Student: The target is a PemK-like protein, and the site lies mainly along a helix near its C-terminus. Its sequence is: MYIPERGDIIHLQFDPASGQEMKGNHFALVVSSKSFNQRGLAFVCPISQGVHSRSFGTVVSLMGTGLHTQGAVHCHQLKSLDWKIRQAKCKEQVPDFIVEDVLLRIEAILSD

The starting antibody Fv is: VH: QVQLQESGPGLVKPSQTLSLTCSFSGFSLANTLRTNGWIRQPSGKGLEWLAYILVFDRLDYNPSLKSRLTISKDTSKNQVSLKITSVTAADTAVYFCARAYLLFAAYWGQGTLVTVSS VL: DIQMTQSTSSLSASVGDRVTITCRASQRFSEYFAWYQQKPGKAVKLLIYYISDLHSGVPSRFSGSGSGTDYTLTISSLQQEDFATYFCQQLEGFTRTFGQGTKLEIK

A model of the two together, with the target as the first chain:
Amino acid sequence: MYIPERGDIIHLQFDPASGQEMKGNHFALVVSSKSFNQRGLAFVCPISQGVHSRSFGTVVSLMGTGLHTQGAVHCHQLKSLDWKIRQAKCKEQVPDFIVEDVLLRIEAILSD
Amino acid sequence: QVQLQESGPGLVKPSQTLSLTCSFSGFSLANTLRTNGWIRQPSGKGLEWLAYILVFDRLDYNPSLKSRLTISKDTSKNQVSLKITSVTAADTAVYFCARAYLLFAAYWGQGTLVTVSS
Amino acid sequence: DIQMTQSTSSLSASVGDRVTITCRASQRFSEYFAWYQQKPGKAVKLLIYYISDLHSGVPSRFSGSGSGTDYTLTISSLQQEDFATYFCQQLEGFTRTFGQGTKLEIK
């Protein structure tokens, strides 16, 4: 059984009975630990294809990383979600320096 | 405010171990969501990164020097240390400690000159 | 391993000039990129991080730009205190390589 781990890019599936969830971000970066996530919730940051290719204060670009996932991680849109209900599937893992950048930006938001 | 002060031996003989210490003030090294480490500059040359203690205390070393480097921290003394074994004249440099803002070395010490000479 | 090349080792300019310093990466990378200023007898200063973000306390006459392999630092109107050596830096996978430096001298 898949359990999200910190550093996973997950694909989130919408409830087939709800059209409202077909819009917005379909990928997210997991920032919470596996031991927390196994309980059914995970803290994630959405990934979008927007034009934030240059690092903007709270956005971490995935450009140039060699990942298949394109776009940027929106650190300021940190959210808790039920990854089991959303049928999360791991797409790939980001390099460690991406995880560290995202965590440092979240910490800076919370501290400053 | 964040302040960093390098301490080193000044003069070290070839083949010996070079030991450096950086004392930090204005923050605590117990916070593992911070990156600190060492950069050097040989006389008349560019900057060379040596080692960092990264987020969650992961250690990262310049691959060309890794076999000779050891970085460590002492949170009770608020200090980061670097050892370089088997030094040669090529290790003569000004040694800087640094602390990152995000991932980038934003706060630097003034540097300490270490000369490797017989 | 990614090498950063500053093709100009020394550049002469006058107060008030617009100055551009360039840095080229040996290959495309994640674009984690910064500029630093070094003056004799002073601590090294971070000027710009993430290509174009000014670090706290850096004057607005400094700007950074670039993408892919080509990056620039621009000083829009050179001041007396800007005469220094400038280094670029990349960091990808925590490999941190600096350019060789560009010394900006008074003409």

How should I read its mutants?

Tutor: Every structure and binding outcome here is a computed prediction, with no assay behind it. H: and L: mark the binder's heavy and light chains, each numbered sequentially. Target residues have no prefix.

Student: How does binding shift with H:leucine 54 to lysine, H:arginine 58 to histidine, L:tyrosine 32 to phenylalanine and L:tyrosine 50 to aspartate? H:Leu54 touches Glu100, H:Arg58 salt-bridges Asp96 and Glu100, and both tyrosines hydrogen-bond to Asp101.

Tutor: Predicted binding shifts downward, and no reliable pose emerges. Removing several partners of the helix's acidic residues probably hurts.

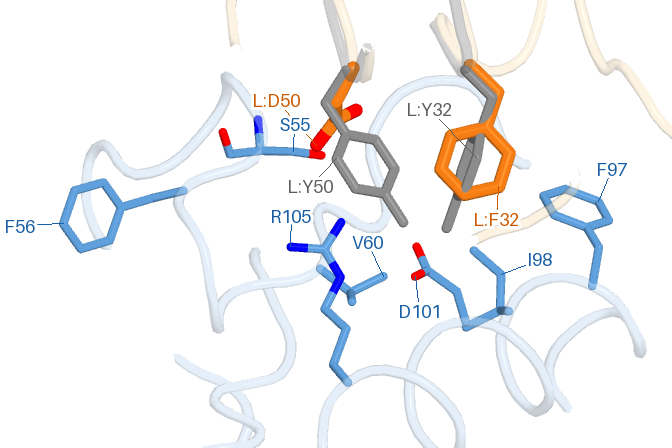
L:Tyr32 to phenylalanine and L:Tyr50 to aspartate near Asp101, with old side chains gray, new ones orange and target residues blue. Throughout, dashed lines are the polar contacts of just the one model drawn; the text follows the consensus of the predictions, so the two can differ.

Student: Does binding survive H:leucine 54 to asparagine, H:arginine 58 to tyrosine, L:serine 30 to histidine and L:tyrosine 32 to methionine? L:Ser30 and L:Tyr32 rest against Phe97, and the serine's backbone bonds to Gly64.

Tutor: It is predicted to weaken. Placement becomes uncertain, plausibly because the arginine's charge and the tyrosine's hydroxyl are again missing.

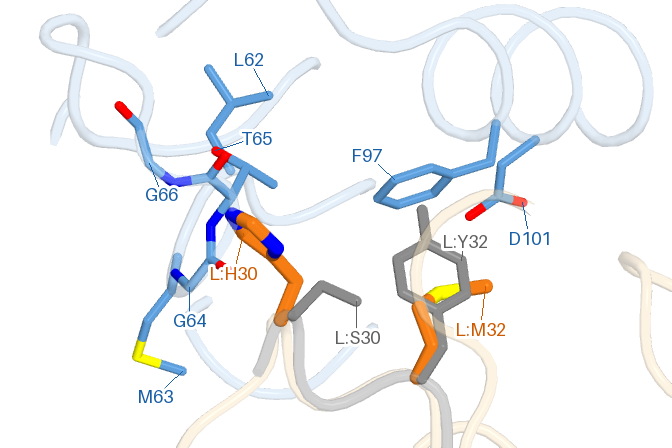
L:Tyr32 to methionine and L:Ser30 to histidine, overlaid on the earlier pose near Gly64 and Phe97.

Student: Could H:arginine 34 to asparagine, H:leucine 54 to tyrosine, H:arginine 58 to histidine and L:tyrosine 50 to valine weaken the interaction? H:Arg34 salt-bridges Glu107.

Tutor: Yes, weakening is expected. No dependable structure results, but losing both arginines should suit this acidic surface poorly.

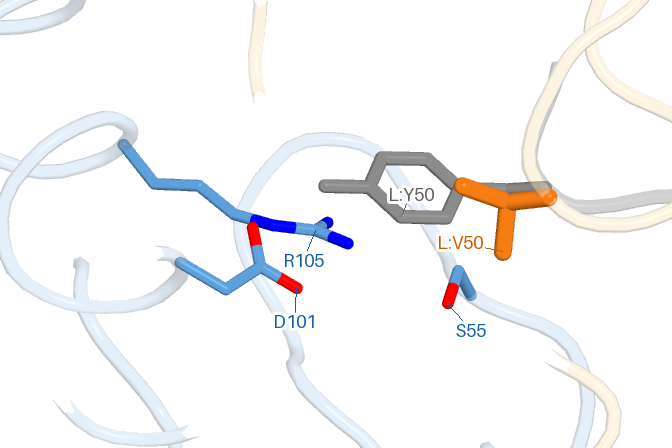
L:Tyr50 to valine, overlaid on the earlier pose near Asp101 and Arg105.

Student: Is affinity lost or gained with H:phenylalanine 56 to valine, H:arginine 58 to tyrosine, L:tyrosine 32 to asparagine and L:isoleucine 51 to tyrosine? H:Phe56 lies against Arg6 and Leu103, while L:Ile51 has no regular partner.

Tutor: Predicted affinity is lost, and the pose is unresolved. Lost aromatic packing and salt bridges could both contribute.

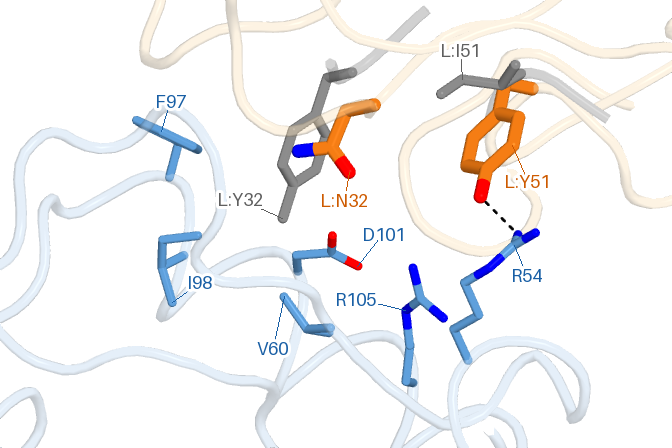
L:Tyr32 to asparagine and L:Ile51 to tyrosine, with Arg54, Phe97 and Asp101.

Student: Which way does affinity move with L:glutamate 31 to isoleucine? The glutamate touches Met63.

Tutor: Downward, by prediction, so the starting design remains the current lead. With no trustworthy pose, the contacts cannot say why.

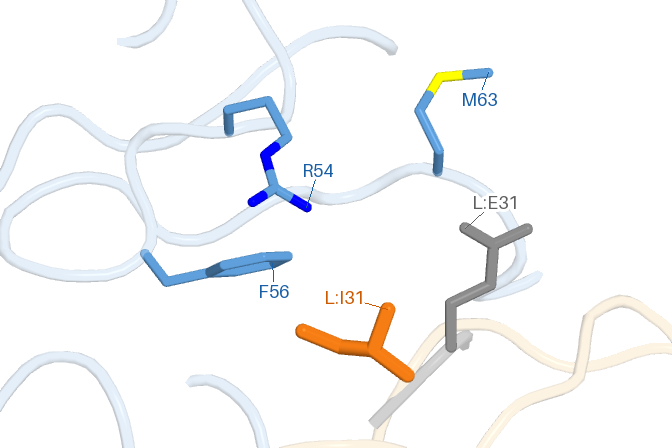
L:Glu31 to isoleucine, with target residues Arg54, Phe56 and Met63.

Student: Do H:threonine 35 to glutamine, L:tyrosine 50 to glutamate, L:isoleucine 51 to alanine and L:glutamate 92 to aspartate bring stronger binding? H:Thr35 has no lasting contact, L:Tyr50 hydrogen-bonds to Asp101 and Arg105, and L:Glu92 meets Phe97.

Tutor: Yes, stronger binding is predicted, and this becomes the current lead. H:Gln35 grazes Glu100 and Leu104, L:Asp92 brushes Phe97, and L:Ala51 stays unengaged. L:Glu50 salt-bridges Arg105 but sits near the like-charged Asp101, and L:Tyr32 loses its contact with Ile98. The glutamine's reach may help, though no single mutation can take the credit.

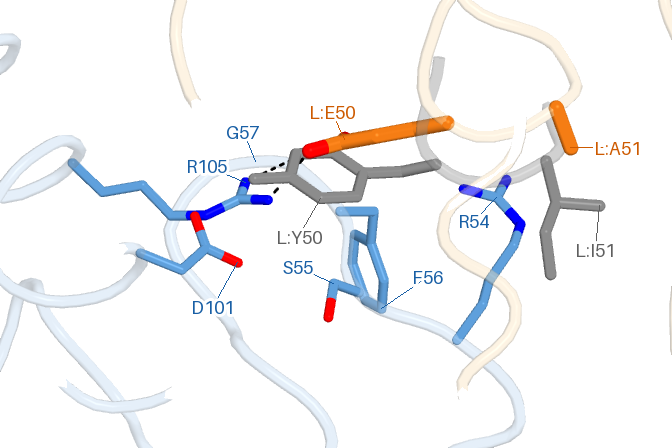
L:Tyr50 to glutamate and L:Ile51 to alanine, with Ser55, Asp101 and Arg105.

Student: How does binding shift with H:leucine 102 to glutamine, L:glutamate 31 to phenylalanine and L:glycine 93 to leucine? H:Leu102 nestles against Leu104 and Arg105, L:Glu31 touches Met63, and L:Gly93 skims Phe97.

Tutor: It shifts sharply downward in the prediction, leaving no credible pose. A polar amide may suit Leu104 poorly, and the bulkier light-chain residues may crowd their surroundings.

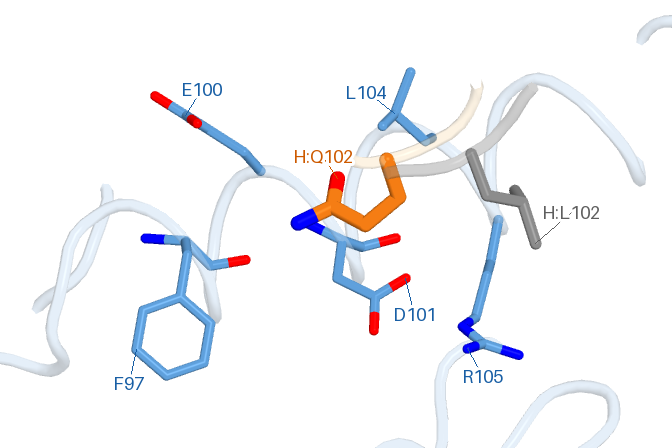
H:Leu102 to glutamine, overlaid on the earlier pose near Leu104 and Arg105.

Student: Does binding survive L:aspartate 92 to glutamate intact? The aspartate only brushes Phe97.

Tutor: No, predicted binding weakens greatly, and placement is uncertain. The shorter acid seems preferable in this background, although its faint contact doesn't explain the effect.

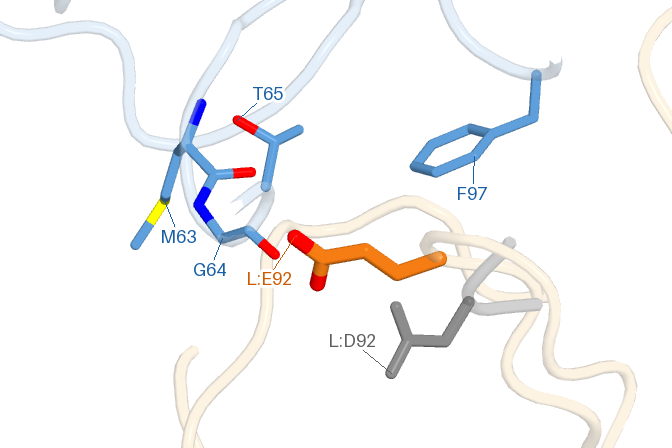
L:Asp92 to glutamate, overlaid on the earlier pose near Gly64 and Phe97.

Student: Could H:aspartate 57 to glycine, L:glutamate 31 to isoleucine and L:glutamate 50 to tyrosine weaken the interaction? H:Asp57 has no consistent contact, while the glutamates meet Met63 and Arg105, respectively.

Tutor: Unlikely; it is predicted to strengthen, so all three enter the current lead. L:Tyr50 hydrogen-bonds to Asp101 and Arg105, while H:Gly57 and L:Ile31 hold no stable contacts. Elsewhere, H:Tyr101 bonds to Asp112, and Phe97 trades L:Ser30 for H:Leu103. Relieving repulsion at Asp101 may help, but that change isn't isolated. L:Ile31 fares worse alone in the starting design, so it may just be a passenger.

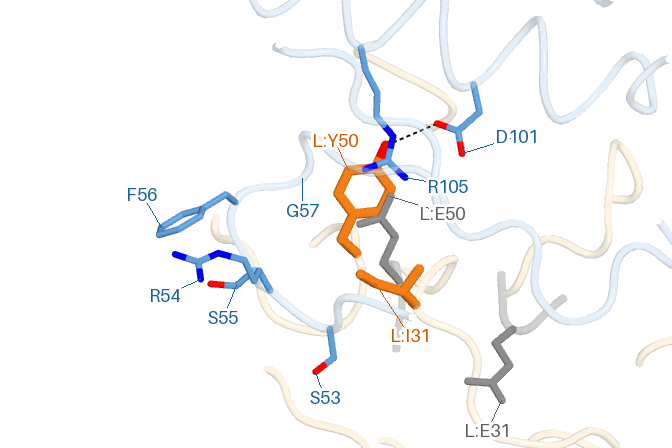
L:Glu50 to tyrosine and L:Glu31 to isoleucine, with Ser55, Asp101 and Arg105.

Student: Is affinity lost or gained with H:phenylalanine 56 to leucine, at the contact with Arg6 and Leu103?

Tutor: Much predicted affinity is lost. Leucine touches both residues still, but H:Arg58 loses its bridge to Glu100, H:Tyr101 loses Asp112, and H:Leu103 loses Phe97. Perhaps the broad ring seats the whole interface.

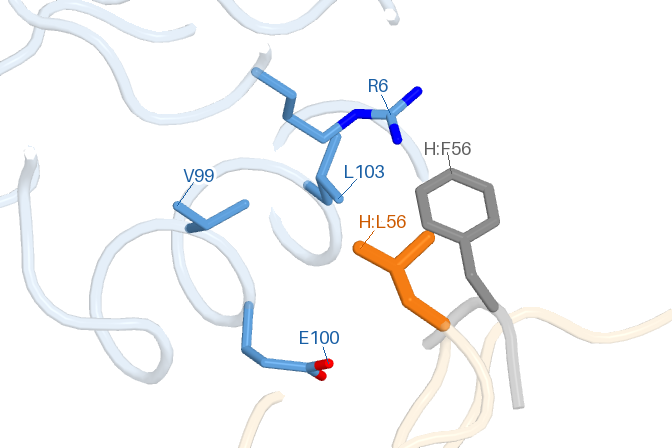
H:Phe56 to leucine, with Arg6 and Leu103.

Student: Which way does affinity move with H:glycine 57 to aspartate? The glycine has no regular target partner.

Tutor: Upward, by prediction, making this the current lead. The aspartate has no partner either, but H:Gln35 now presses against Glu100. Being less flexible than glycine, aspartate may steady the loop.

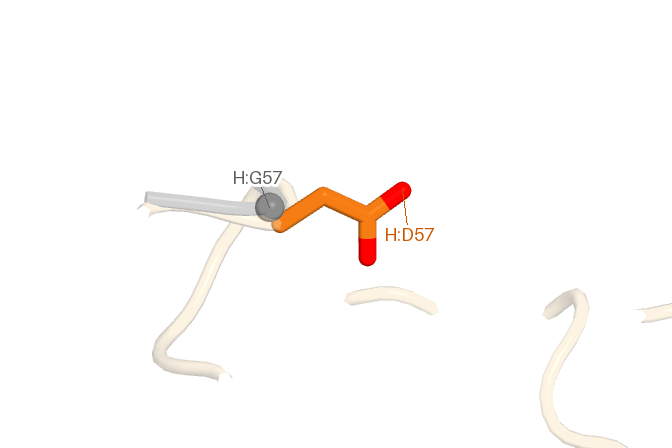
H:Gly57 to aspartate, with no target residue near enough to draw.

Student: Do H:phenylalanine 56 to isoleucine, H:tyrosine 101 to valine and L:arginine 28 to phenylalanine bring stronger binding? H:Phe56 meets Arg6 and Leu103, H:Tyr101 bonds to Asp112, and L:Arg28 is unengaged.

Tutor: No, modelled binding is far weaker, without a convincing pose. Losing the H:Phe56 ring probably hurts again, and valine cannot supply the tyrosine's hydrogen bond.

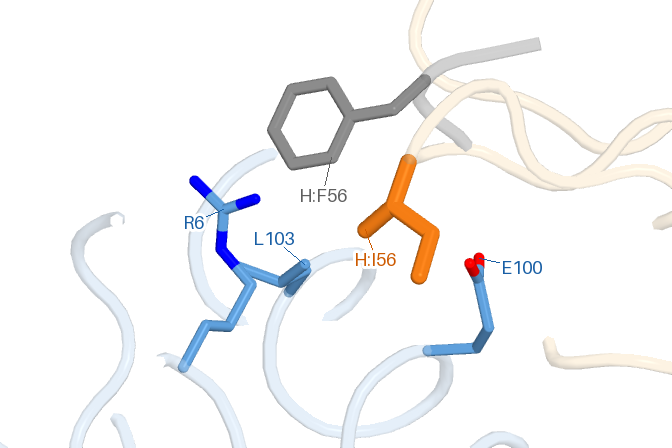
H:Phe56 to isoleucine, with Arg6, Glu100 and Leu103.

Student: How does binding shift with H:asparagine 31 to glycine, H:leucine 33 to tyrosine, H:valine 55 to glutamate and H:leucine 103 to tryptophan? H:Leu33 touches Glu107, which H:Asn31 grazes. H:Val55 contacts Glu100, Leu103 and Leu104, and H:Leu103 contacts Phe97, Asp101 and Leu104.

Tutor: Predicted binding drops steeply, and no pose is dependable. Glutamate might repel Glu100, and the larger aromatics might not fit.

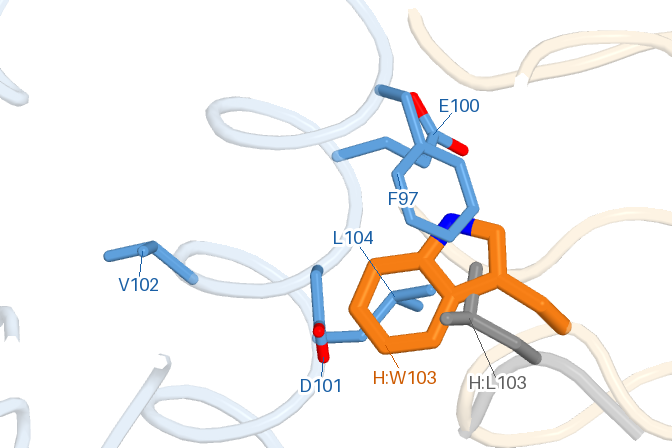
H:Leu103 to tryptophan, overlaid on the earlier pose near Phe97 and Leu104.

Student: Does binding survive H:arginine 34 to histidine, H:valine 55 to alanine, H:tyrosine 101 to phenylalanine and L:glycine 93 to aspartate? Their respective partners include Glu107, Leu104, Asp112 and, faintly, Phe97.

Tutor: No, it is predicted to weaken severely. The arrangement is unclear, but plausibly a salt bridge, nonpolar packing and a hydrogen bond go together.

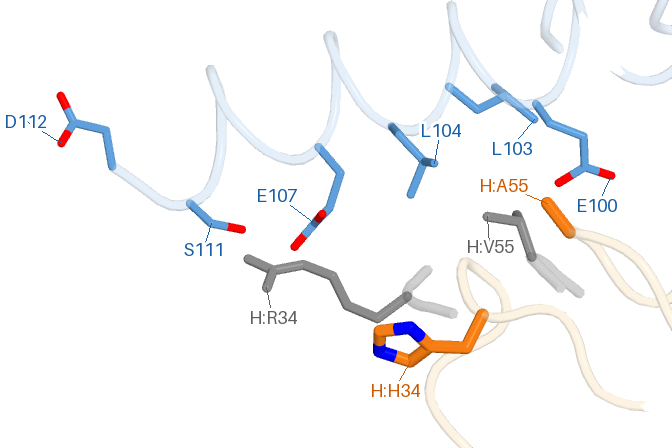
H:Val55 to alanine and H:Arg34 to histidine, with Glu100, Leu104 and Glu107.

Student: Could H:alanine 30 to serine, H:tyrosine 101 to histidine and L:phenylalanine 94 to tyrosine weaken the interaction? H:Ala30 is unengaged, H:Tyr101 bonds to Asp112, and L:Phe94 lies against Asp96, Phe97 and Glu100.

Tutor: Yes, a large loss is predicted. None of the new residues holds a contact, and H:Arg34 and H:Gln35 lose their packing. Histidine may fall short of Asp112, or the added hydroxyl may unsettle the fit.

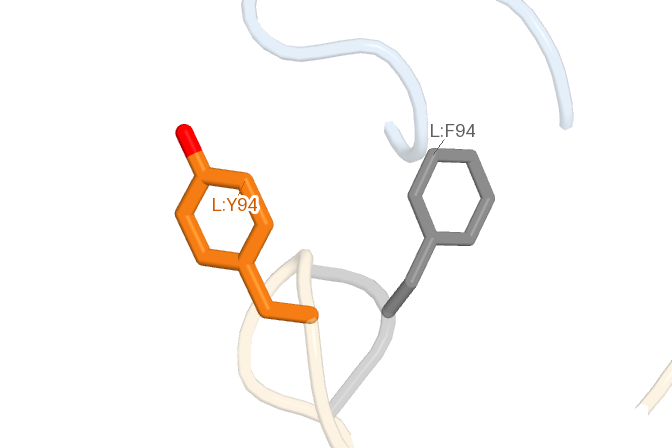
L:Phe94 to tyrosine, with the old binder overlaid on the new pose and no target residue near enough to draw.

Student: Which design ranks best overall?

Tutor: The mutant that restores H:Asp57. It differs from the start by H:Gln35, L:Ile31, L:Ala51 and L:Asp92, and its predicted binding is far better, with moderate confidence in the interface. Its sequence is: VH: QVQLQESGPGLVKPSQTLSLTCSFSGFSLANTLRQNGWIRQPSGKGLEWLAYILVFDRLDYNPSLKSRLTISKDTSKNQVSLKITSVTAADTAVYFCARAYLLFAAYWGQGTLVTVSS VL: DIQMTQSTSSLSASVGDRVTITCRASQRFSIYFAWYQQKPGKAVKLLIYYASDLHSGVPSRFSGSGSGTDYTLTISSLQQEDFATYFCQQLDGFTRTFGQGTKLEIK

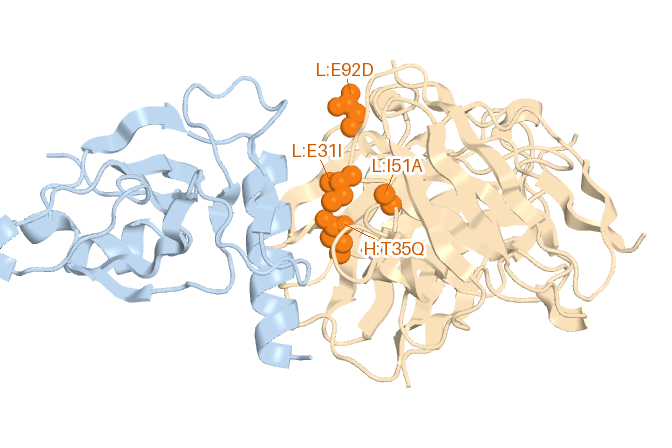
The final complex, with the target pale blue, the binder pale orange and side chains that differ from the start as orange spheres.

Student: What does this target want from a binder?

Tutor: The predictions favor positive charges and hydrogen-bond donors for its acids: H:Arg58 at Asp96 and Glu100, H:Arg34 at Glu107, H:Gln35 at Glu100, L:Tyr32 and L:Tyr50 at Asp101, and H:Tyr101 at Asp112. They also favor nonpolar cover for Phe97, Leu103 and Leu104, supplied by H:Val55, H:Phe56, H:Leu102, H:Leu103 and L:Phe94.

Much of that rests on grouped mutations. Single mutations support the ring of H:Phe56, plus H:Asp57 and L:Asp92, which make little or no contact. The predictions argue against removing those arginines, trimming the contacting aromatics, or putting polar groups in place of the nonpolar cover.